# Designing a nanobody against a bacterial DUF5678 protein

The starting design is a 120-residue nanobody (VHH) with no reliably modelled position on its target, a bacterial DUF5678 domain-containing protein. All structures and binding outcomes here are computed, not measured.

Target: MTDKKRFLEKNSILIKEFDRYVLEHPAFANKIPDNALVVMHLEGDDEFNNWAKETAQSVAEKDNPIVYVTITELKPVRSRIEKLKLELAA

Starting binder: EVQLVESGGGLVQPGRSLTLSCAASGFTLSTGLAGWYRQAPGKQRELVAAIIGKYTRYIDSVRGRFTISRDNAKNSIYLQMNSLRPEDTALYYCARRGPSEDDNLLHYYWGQGTQVTVSS

The two are predicted to dock like this:
């Protein structure tokens, strides 16, 4: 259960990054087959990738093409704070 | 069962307006990628407008004329199409990211489409 929660959280992060990528690369959606199950893989994380593959295979129906999207590089996480204000409470 | 239902298409004259809607049942899709795509005869399906959370994107040919919006209470997205042109004639599809984290995590759902025909 702990491993499943860890994998689900990682997958959710990658899905959000993929959503943003598709938004910025609008023609990319044409490469995704209708009714496709899109499986996120992260290069270098075999444990996660195996979990993601097995999870997709366990839920895919015969007419669900399975498509693998392998992320080979992620940009570093950086603060998005542009402005802030510090106030001491009384 | 996830089900997407598009509506609001029709035959209209150039310069008129239509509002397309896409309702989802079975899941709340409040923050994920959702969008409207269109396919004219003999062409590839192309993105028209997309929304993630509050962020929107439009292709150049519709910017300023079309507005995508999301109503989380109705689990729906909309496309307001103003100043319609004959080149907007197409089958319009709703596409939405699939259900929550407990299933197949990322399933790309397409509706059956709603026809928009702009003709004088």
């Amino acid at each position: 259960m702990t491993d499943k929660k860890r994998f689900l959280e990682k997958n959710s992060i990658l899905i959000k990054e993929f959503d943003r990528y598709v938004l910025e690369h609008p023609a990319f959606a044409n490469k995704i087959p209708d009714n496709a199950l899109v499986v996120m893989h992260l290069e270098g994380d075999d444990e996660f990738n195996n979990w993601a593959k097995e999870t997709a295979q366990s839920v895919a129906e015969k007419d669900n093409p399975i498509v693998y999207v392998t992320i080979t590089e992620l940009k570093p996480v950086r603060s998005r704070i542009e402005k802030l204000k510090l106030e001491l409470a009384a | 069962e996830v089900q997407l239902v598009e509506s609001g298409g029709g035959l209209v004259q150039p310069g008129r307006s239509l509002t397309l809607s896409c309702a989802a049942s079975g899941f709340t899709l409040s923050t994920g990628l959702a969008g409207w795509y269109r396919q004219a005869p003999g062409k590839q399906r192309e993105l028209v407008a997309a929304i993630i959370g509050k962020y929107t994107r439009y292709i150049d040919s519709v910017r300023g004329r079309f507005t995508i919006s999301r109503d989380n209470a109705k689990n729906s997205i909309y496309l307001q199409m103003n100043s319609l042109r004959p080149e907007d004639t197409a089958l319009y599809y709703c596409a939405r990211r699939g259900p929550s984290e407990d299933d197949n995590l990322l399933h790309y759902y397409w509706g059956q489409g709603t026809q928009v025909t702009v003709s004088s």

Numbering is sequential along each chain and follows no antibody scheme. Each candidate is built from, and compared with, the best design so far: the incumbent.

## Candidate 1

Problem: Is the I52L, E101G, L105F variant predicted to be the better binder?

Solution: Yes, predicted better, and it becomes the incumbent. A defined complex emerges. In the binder's CDR2 loop, L52 rests against target D19, R20 and L23. In CDR3, F105 meets target L37, W51, T55, A56 and V59, a largely nonpolar patch that plausibly suits an aromatic ring. Binder G101 makes no lasting contact. The substitutions arrive together, so none earns sole credit.

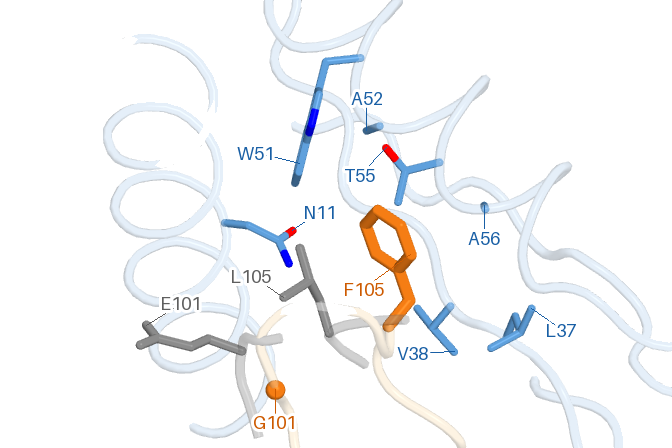
L105F and E101G near target L37, W51 and T55, with old side chains gray, new ones orange and target residues blue. In every panel, a dashed line is a polar contact in that particular model; only those that persist from model to model count as bonds in the text.

## Candidate 2

Problem: Is the binder expected to be worse after L33T, L52I and Y109H?

Solution: Yes, far worse, and it cannot be placed reliably. The incumbent's L33 and L52 together cover target D19, R20, V22 and L23, while its Y109 touches target N35. Threonine and isoleucine branch nearer the backbone than leucine and may fit that helix less well.

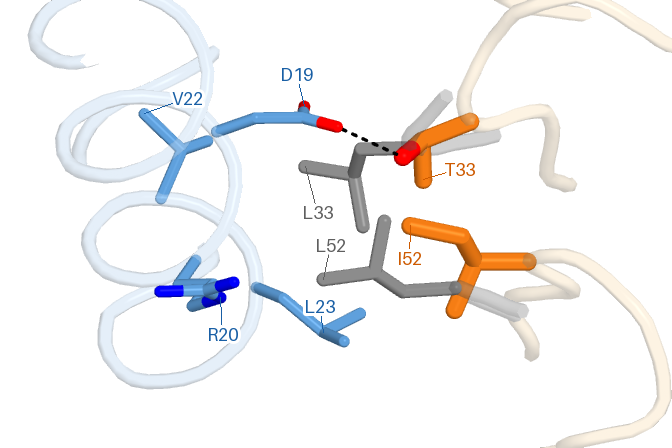
L33T and L52I beside target D19, R20, V22 and L23.

## Candidate 3

Problem: How do L52F, F105D and Y108S look for binding?

Solution: Poor; predicted binding deteriorates sharply, leaving no clear pose. Aspartate brings charge to the nonpolar patch that binder F105 occupies. Serine removes the ring of binder Y108, a residue that leans on target I32, and phenylalanine may crowd the helix beside binder position 52.

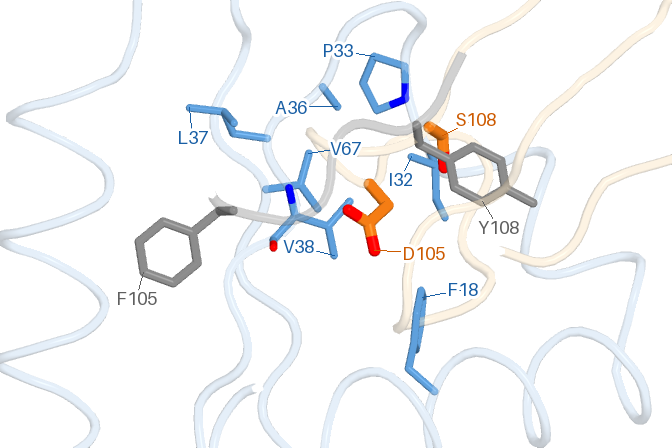
Y108S and F105D, overlaid on the incumbent's pose, near target I32, L37 and V38.

## Candidate 4

Problem: In the model, do F105D, H107F and Y108R tighten or loosen the complex?

Solution: They loosen it greatly, and its geometry becomes uncertain. The incumbent's F105 and H107 both touch target L37, while its Y108 forms backbone hydrogen bonds with target N35 and A36. Burying aspartate is a plausible cost, though the other substitutions may contribute.

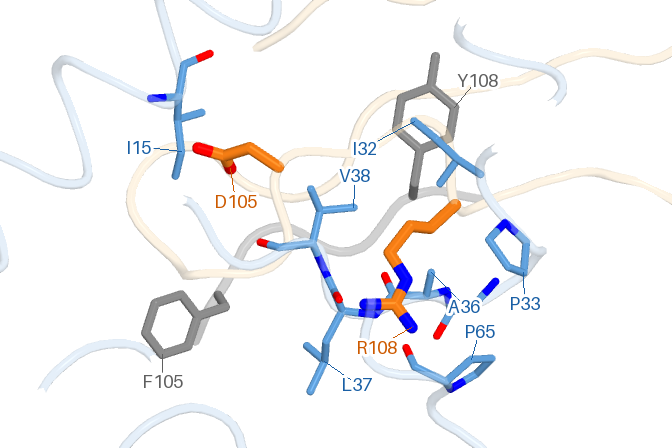
Y108R and F105D, superimposed on the incumbent's pose, near target I32, N35 and L37.

## Candidate 5

Problem: Does the A50Y, R57L, Y108R variant lose or gain affinity?

Solution: It loses much predicted affinity, and its pose too. Binder A50 only grazes target L23, yet there may be no room for tyrosine. Binder R57 hydrogen-bonds to the backbone of target L23 and E24, which a leucine side chain cannot do. The effect of arginine near target I32 cannot be separated out.

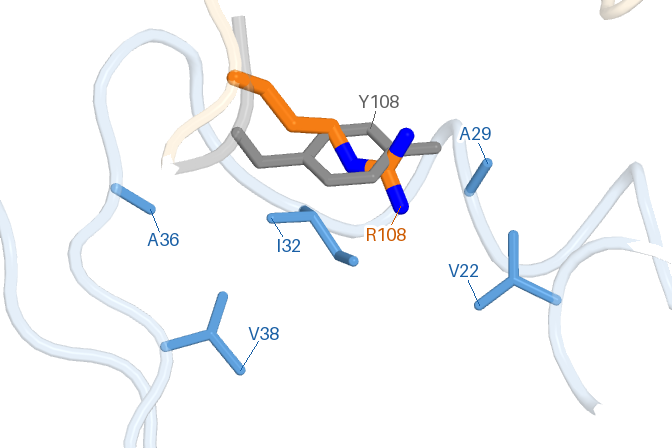
Y108R with target A29, I32 and A36.

## Candidate 6

Problem: You are considering ordering the L33V, L52S, H107V variant. Should you expect better or worse binding?

Solution: Worse; predicted binding drops steeply, with no dependable placement. All three side chains shrink, probably thinning the cover over target D19 and L23 on the helix and target L37 on the strand.

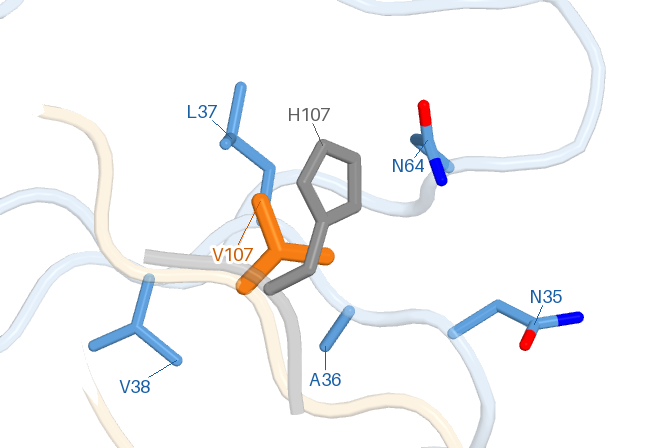
H107V beside target A36, L37 and V38.

## Candidate 7

Problem: Are F105L, L106P and Y108R predicted to make a better binder?

Solution: No, a much worse one, without a settled pose. The incumbent's L106 nestles against target I15, F18 and V38 and pairs with the last through its backbone. Proline could disturb this arrangement, while leucine at binder position 105 may fill the patch around target W51 less fully.

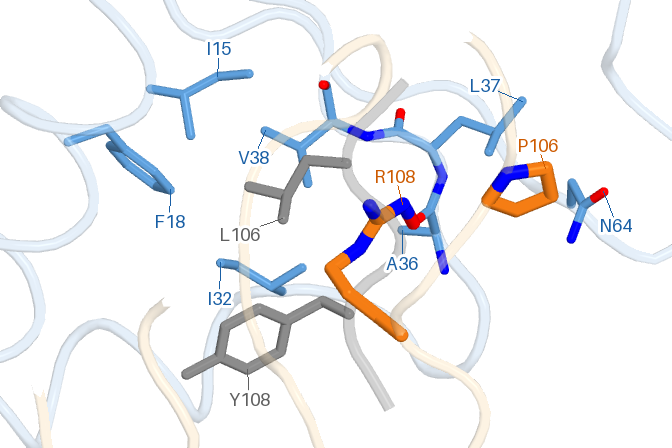
Y108R and L106P near target I15, F18, I32 and V38.

## Candidate 8

Problem: After R57N, F105D and H107F, is this a worse binder than the incumbent?

Solution: Yes, it is predicted to bind worse, and its position is unresolved. Aspartate again replaces the ring facing target L37 and W51, making it a reasonable suspect. Asparagine also shortens the binder's reach toward target E24, with unknown effect.

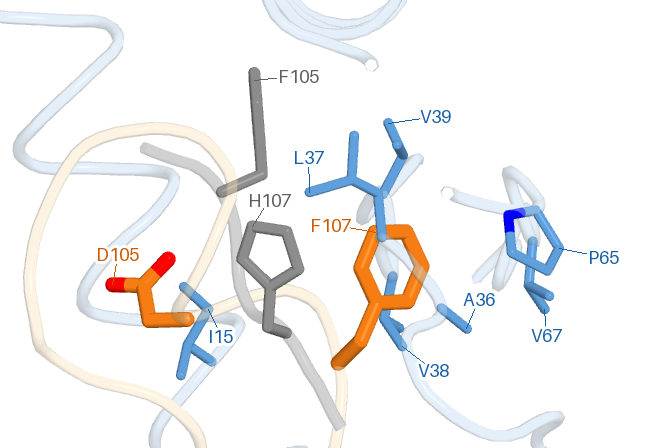
F105D and H107F, laid onto the incumbent's pose, near target L37, V38 and V39.

## Candidate 9

Problem: What is the binding outlook with F105L, L106I and Y108R?

Solution: Poor; computed binding falls heavily and no convincing complex forms. This is candidate 7 with isoleucine in place of proline at the position facing target V38. The trouble therefore extends beyond proline, perhaps to the shared loss of binder F105.

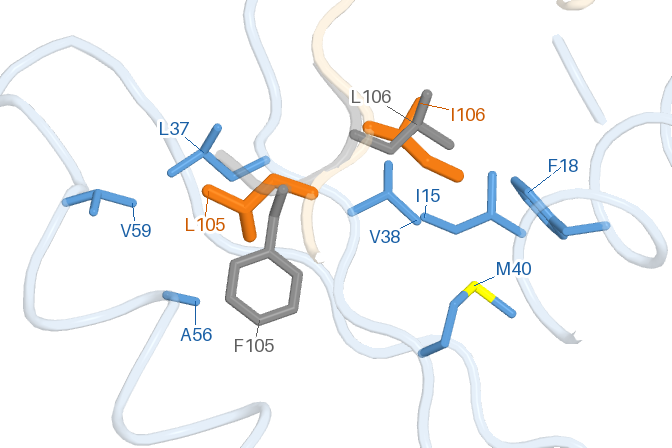
F105L and L106I among target I15, F18, L37 and V59.

## Candidate 10

Problem: Do R97K, H107E and Y108L tighten or loosen the modelled complex?

Solution: They loosen it severely, leaving the pose in doubt. Binder R97 touches target I15 and forms a salt bridge with target D19. Lysine keeps the charge but changes its geometry, glutamate brings charge beside nonpolar target L37, and leucine removes a ring near target I32. Any of these could hurt.

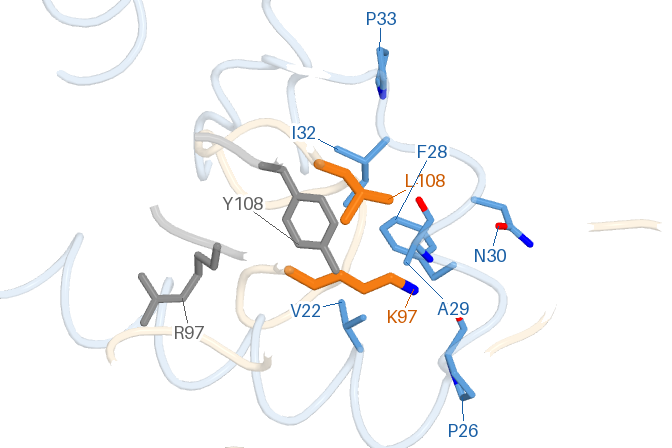
Y108L and R97K, overlaid on the incumbent's pose, near target V22, A29 and I32.

## Candidate 11

Problem: Is affinity lost or gained with A50Y, F105Q and H107I?

Solution: A large loss is predicted, with no trustworthy pose. Glutamine is uncharged but polar, so it probably replaces binder F105 poorly against the nonpolar patch. Added bulk near target L23 and a reshaped contact with target L37 are other possible causes.

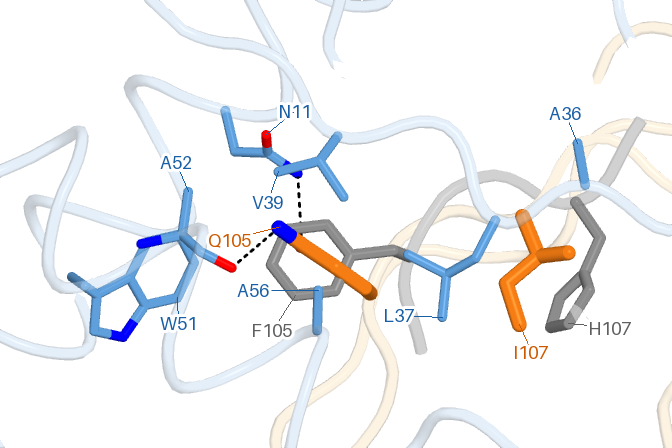
F105Q and H107I near target L37, V39 and W51.

## Candidate 12

Problem: If you ordered the R57H, G101W, Y108I variant, would you expect better or worse binding?

Solution: Far worse; the model no longer settles on a placement. Histidine may not reach the target backbone as binder R57 does, tryptophan may restrict the loop where glycine allows bending, and isoleucine presents a different shape to target I32.

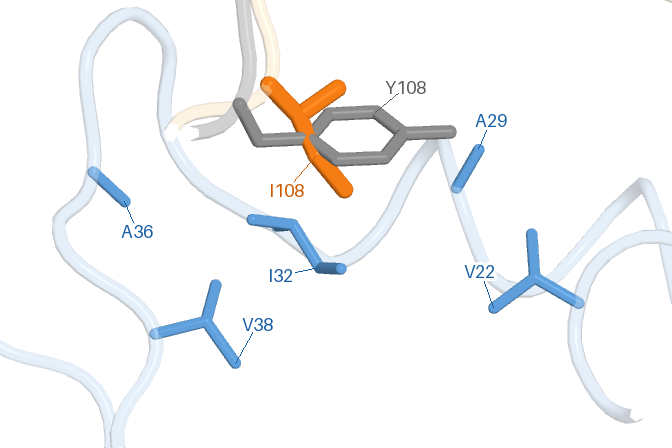
Y108I with target A29, I32 and A36.

## Candidate 13

Problem: Is the Y55N, R57N, N104Y variant predicted to outdo the incumbent?

Solution: Yes, predicted better, and all three substitutions carry forward. Binder N104 has no steady partner, whereas the larger Y104 lies against target L8 and S12 and makes a backbone hydrogen bond with target N11. Binder N57 touches target L23 and keeps the bond to its backbone, so arginine is not essential there. Binder position 55 trades faint contact with target R20 and R80 for faint contact with target L23.

The framework shifts too. Binder R45 exchanges hydrogen bonds with target N30 for a salt bridge with target D34, binder L47 engages target A29 and N30, and binder Y37 loses its bond to target P26. The gain may reflect this whole rearrangement.

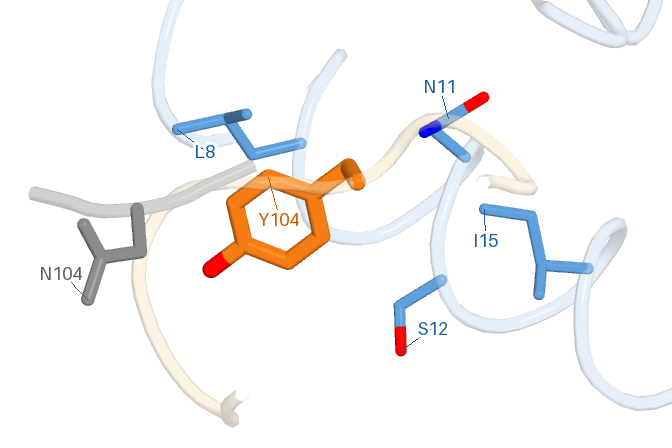
N104Y near target L8, N11 and S12, with the old binder laid onto the new pose.

## Candidate 14

Problem: Do P99E, H107Y and Y108R leave the binder worse than the incumbent?

Solution: No, predicted binding is about the same, and the incumbent stays. Binder Y107 swaps histidine's contact with target L37 for backbone pairing with target A36. Binder Y108, which in the current incumbent hydrogen-bonds to target D19, gives way to an arginine that merely brushes target N35. Binder E99, like the proline, has no stable contact, while binder R97 and W110 gain packing against target D19 and D34, respectively. Gains and losses appear to cancel.

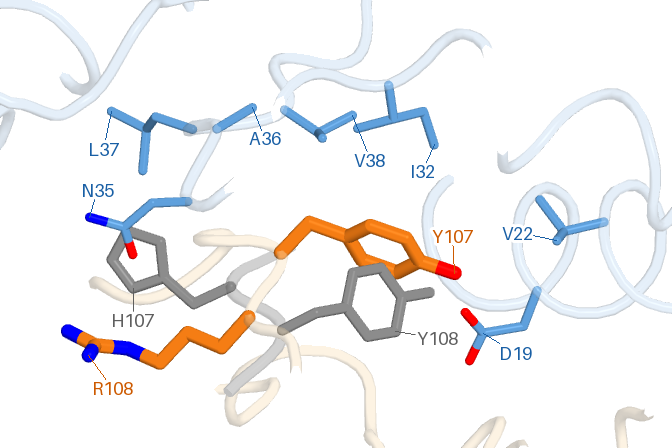
H107Y and Y108R near target D19, N35, A36 and L37.

## Candidate 15

Problem: How does binding look with G101P, H107Y and Y108R?

Solution: Promising: predicted binding improves, making this the incumbent. Binder Y107 again leaves target L37 and pairs with target A36, but now also settles against nonpolar target F18, I32 and V38. Binder R108 gives up tyrosine's bond to target D19 and hydrogen-bonds to the backbone of target A29, I32 and P33, a role suited to arginine's several donors. Binder F105 gains backbone pairing with target V38, although binder Y104 loses its bond to target N11.

Candidate 14 differs only at binder positions 99 and 101, neither in steady contact with the target. Proline at both may shape the loop so that its other residues fit.

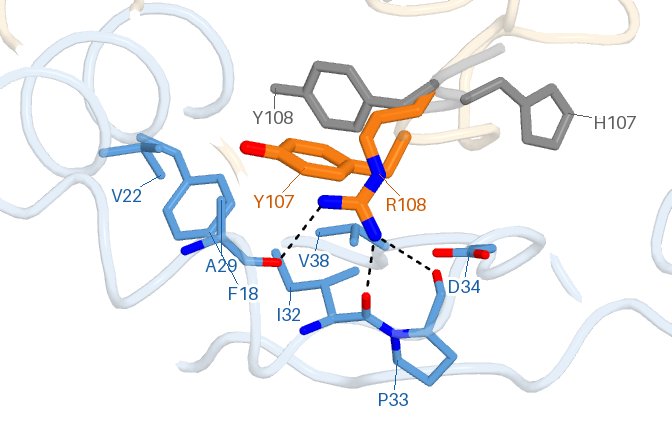
H107Y and Y108R among target F18, A29, I32, P33 and V38.

## Candidate 16

Problem: Is the computed complex tighter or looser with R97Q, Y104I and L106P?

Solution: Looser, so the incumbent stands. Binder Q97 loses arginine's packing against target I15 and only skims its neighbours. Binder L33 and F105 lose backbone hydrogen bonds with target D19 and V38, respectively. Yet binder I104 improves on tyrosine's light contact, reaching target L8, W51 and T55, and binder P106 moves from target L37 to I15 and V38, pairing with the latter's backbone. The losses may outweigh these gains, but contacts alone do not settle it.

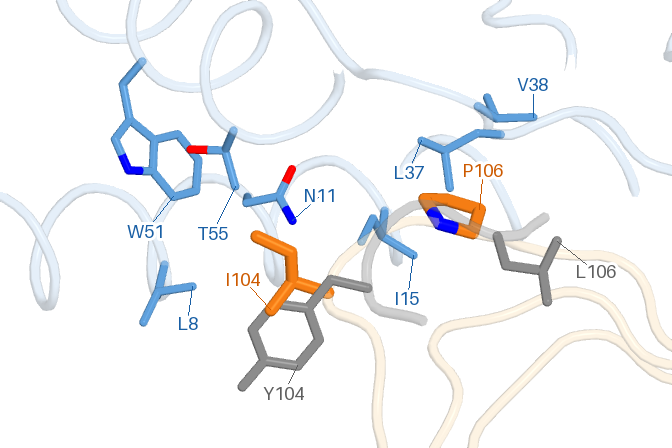
Y104I and L106P near target L8, I15, V38 and W51.

## Candidate 17

Problem: Does the N55F, Y58M, L106Y variant gain or lose affinity?

Solution: Neither is predicted, and the incumbent remains. Binder F55 grazes target L23 just as asparagine does, and binder M58 drops a marginal contact with target P26. Binder Y106 leaves target L37 for I15, F18 and V38. It takes over backbone pairing with target V38 from binder F105, and contact with target F18 from binder Y107, so interactions seem mostly redistributed.

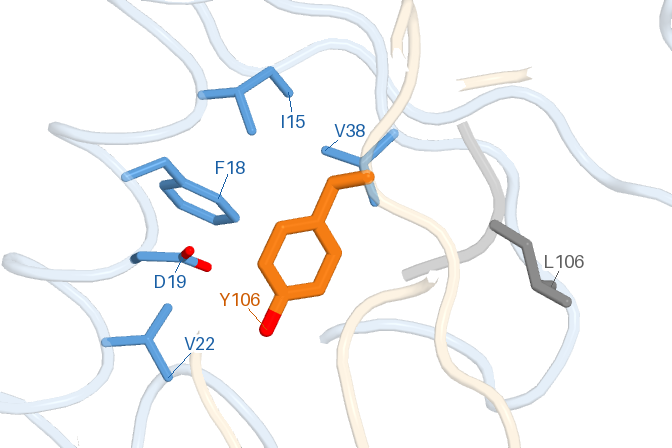
L106Y near target I15, F18 and V38, with the old binder laid onto the new pose.

## What the target wants

Candidate 15 is the best design overall. It carries I52L, Y55N, R57N, E101P (by way of glycine), N104Y, L105F, H107Y and Y108R. It is predicted to bind far better than the start, with moderate confidence in its interface.

Final binder: EVQLVESGGGLVQPGRSLTLSCAASGFTLSTGLAGWYRQAPGKQRELVAAILGKNTNYIDSVRGRFTISRDNAKNSIYLQMNSLRPEDTALYYCARRGPSPDDYFLYRYWGQGTQVTVSS

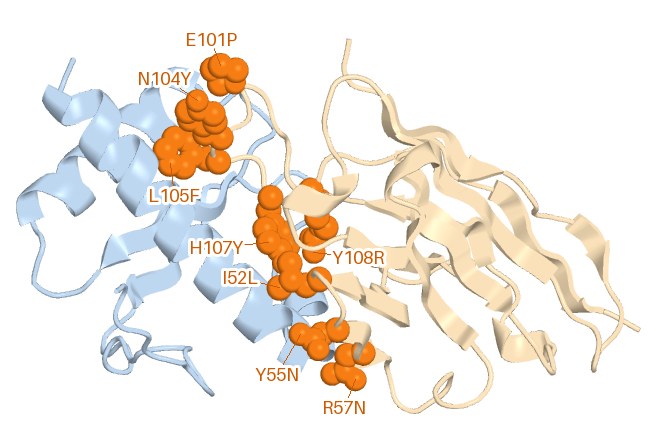
The final complex, with the target pale blue, the binder pale orange and side chains that differ from the start as orange spheres.

The predictions favor a CDR3 whose backbone pairs with target A36 and V38. Along it, they favor phenylalanine at binder position 105 for the patch around target L37 and W51, and tyrosine at 107 for target F18, I32 and V38. Arginine at binder position 108 reaches the target's loop backbone, but the Y107 and R108 pair accompanies a gain only with prolines at 99 and 101.

Elsewhere, they favor binder leucines 33 and 52 against the target helix, a hydrogen-bonding side chain at 57, and keeping R97 beside target I15. The framework contributes through L47, and through R45 and W110 at target D34.

They argue against polar or smaller residues at binder position 105 and against shrinking the helix-facing leucines. Because every candidate changes several residues, these preferences are inferences from combinations.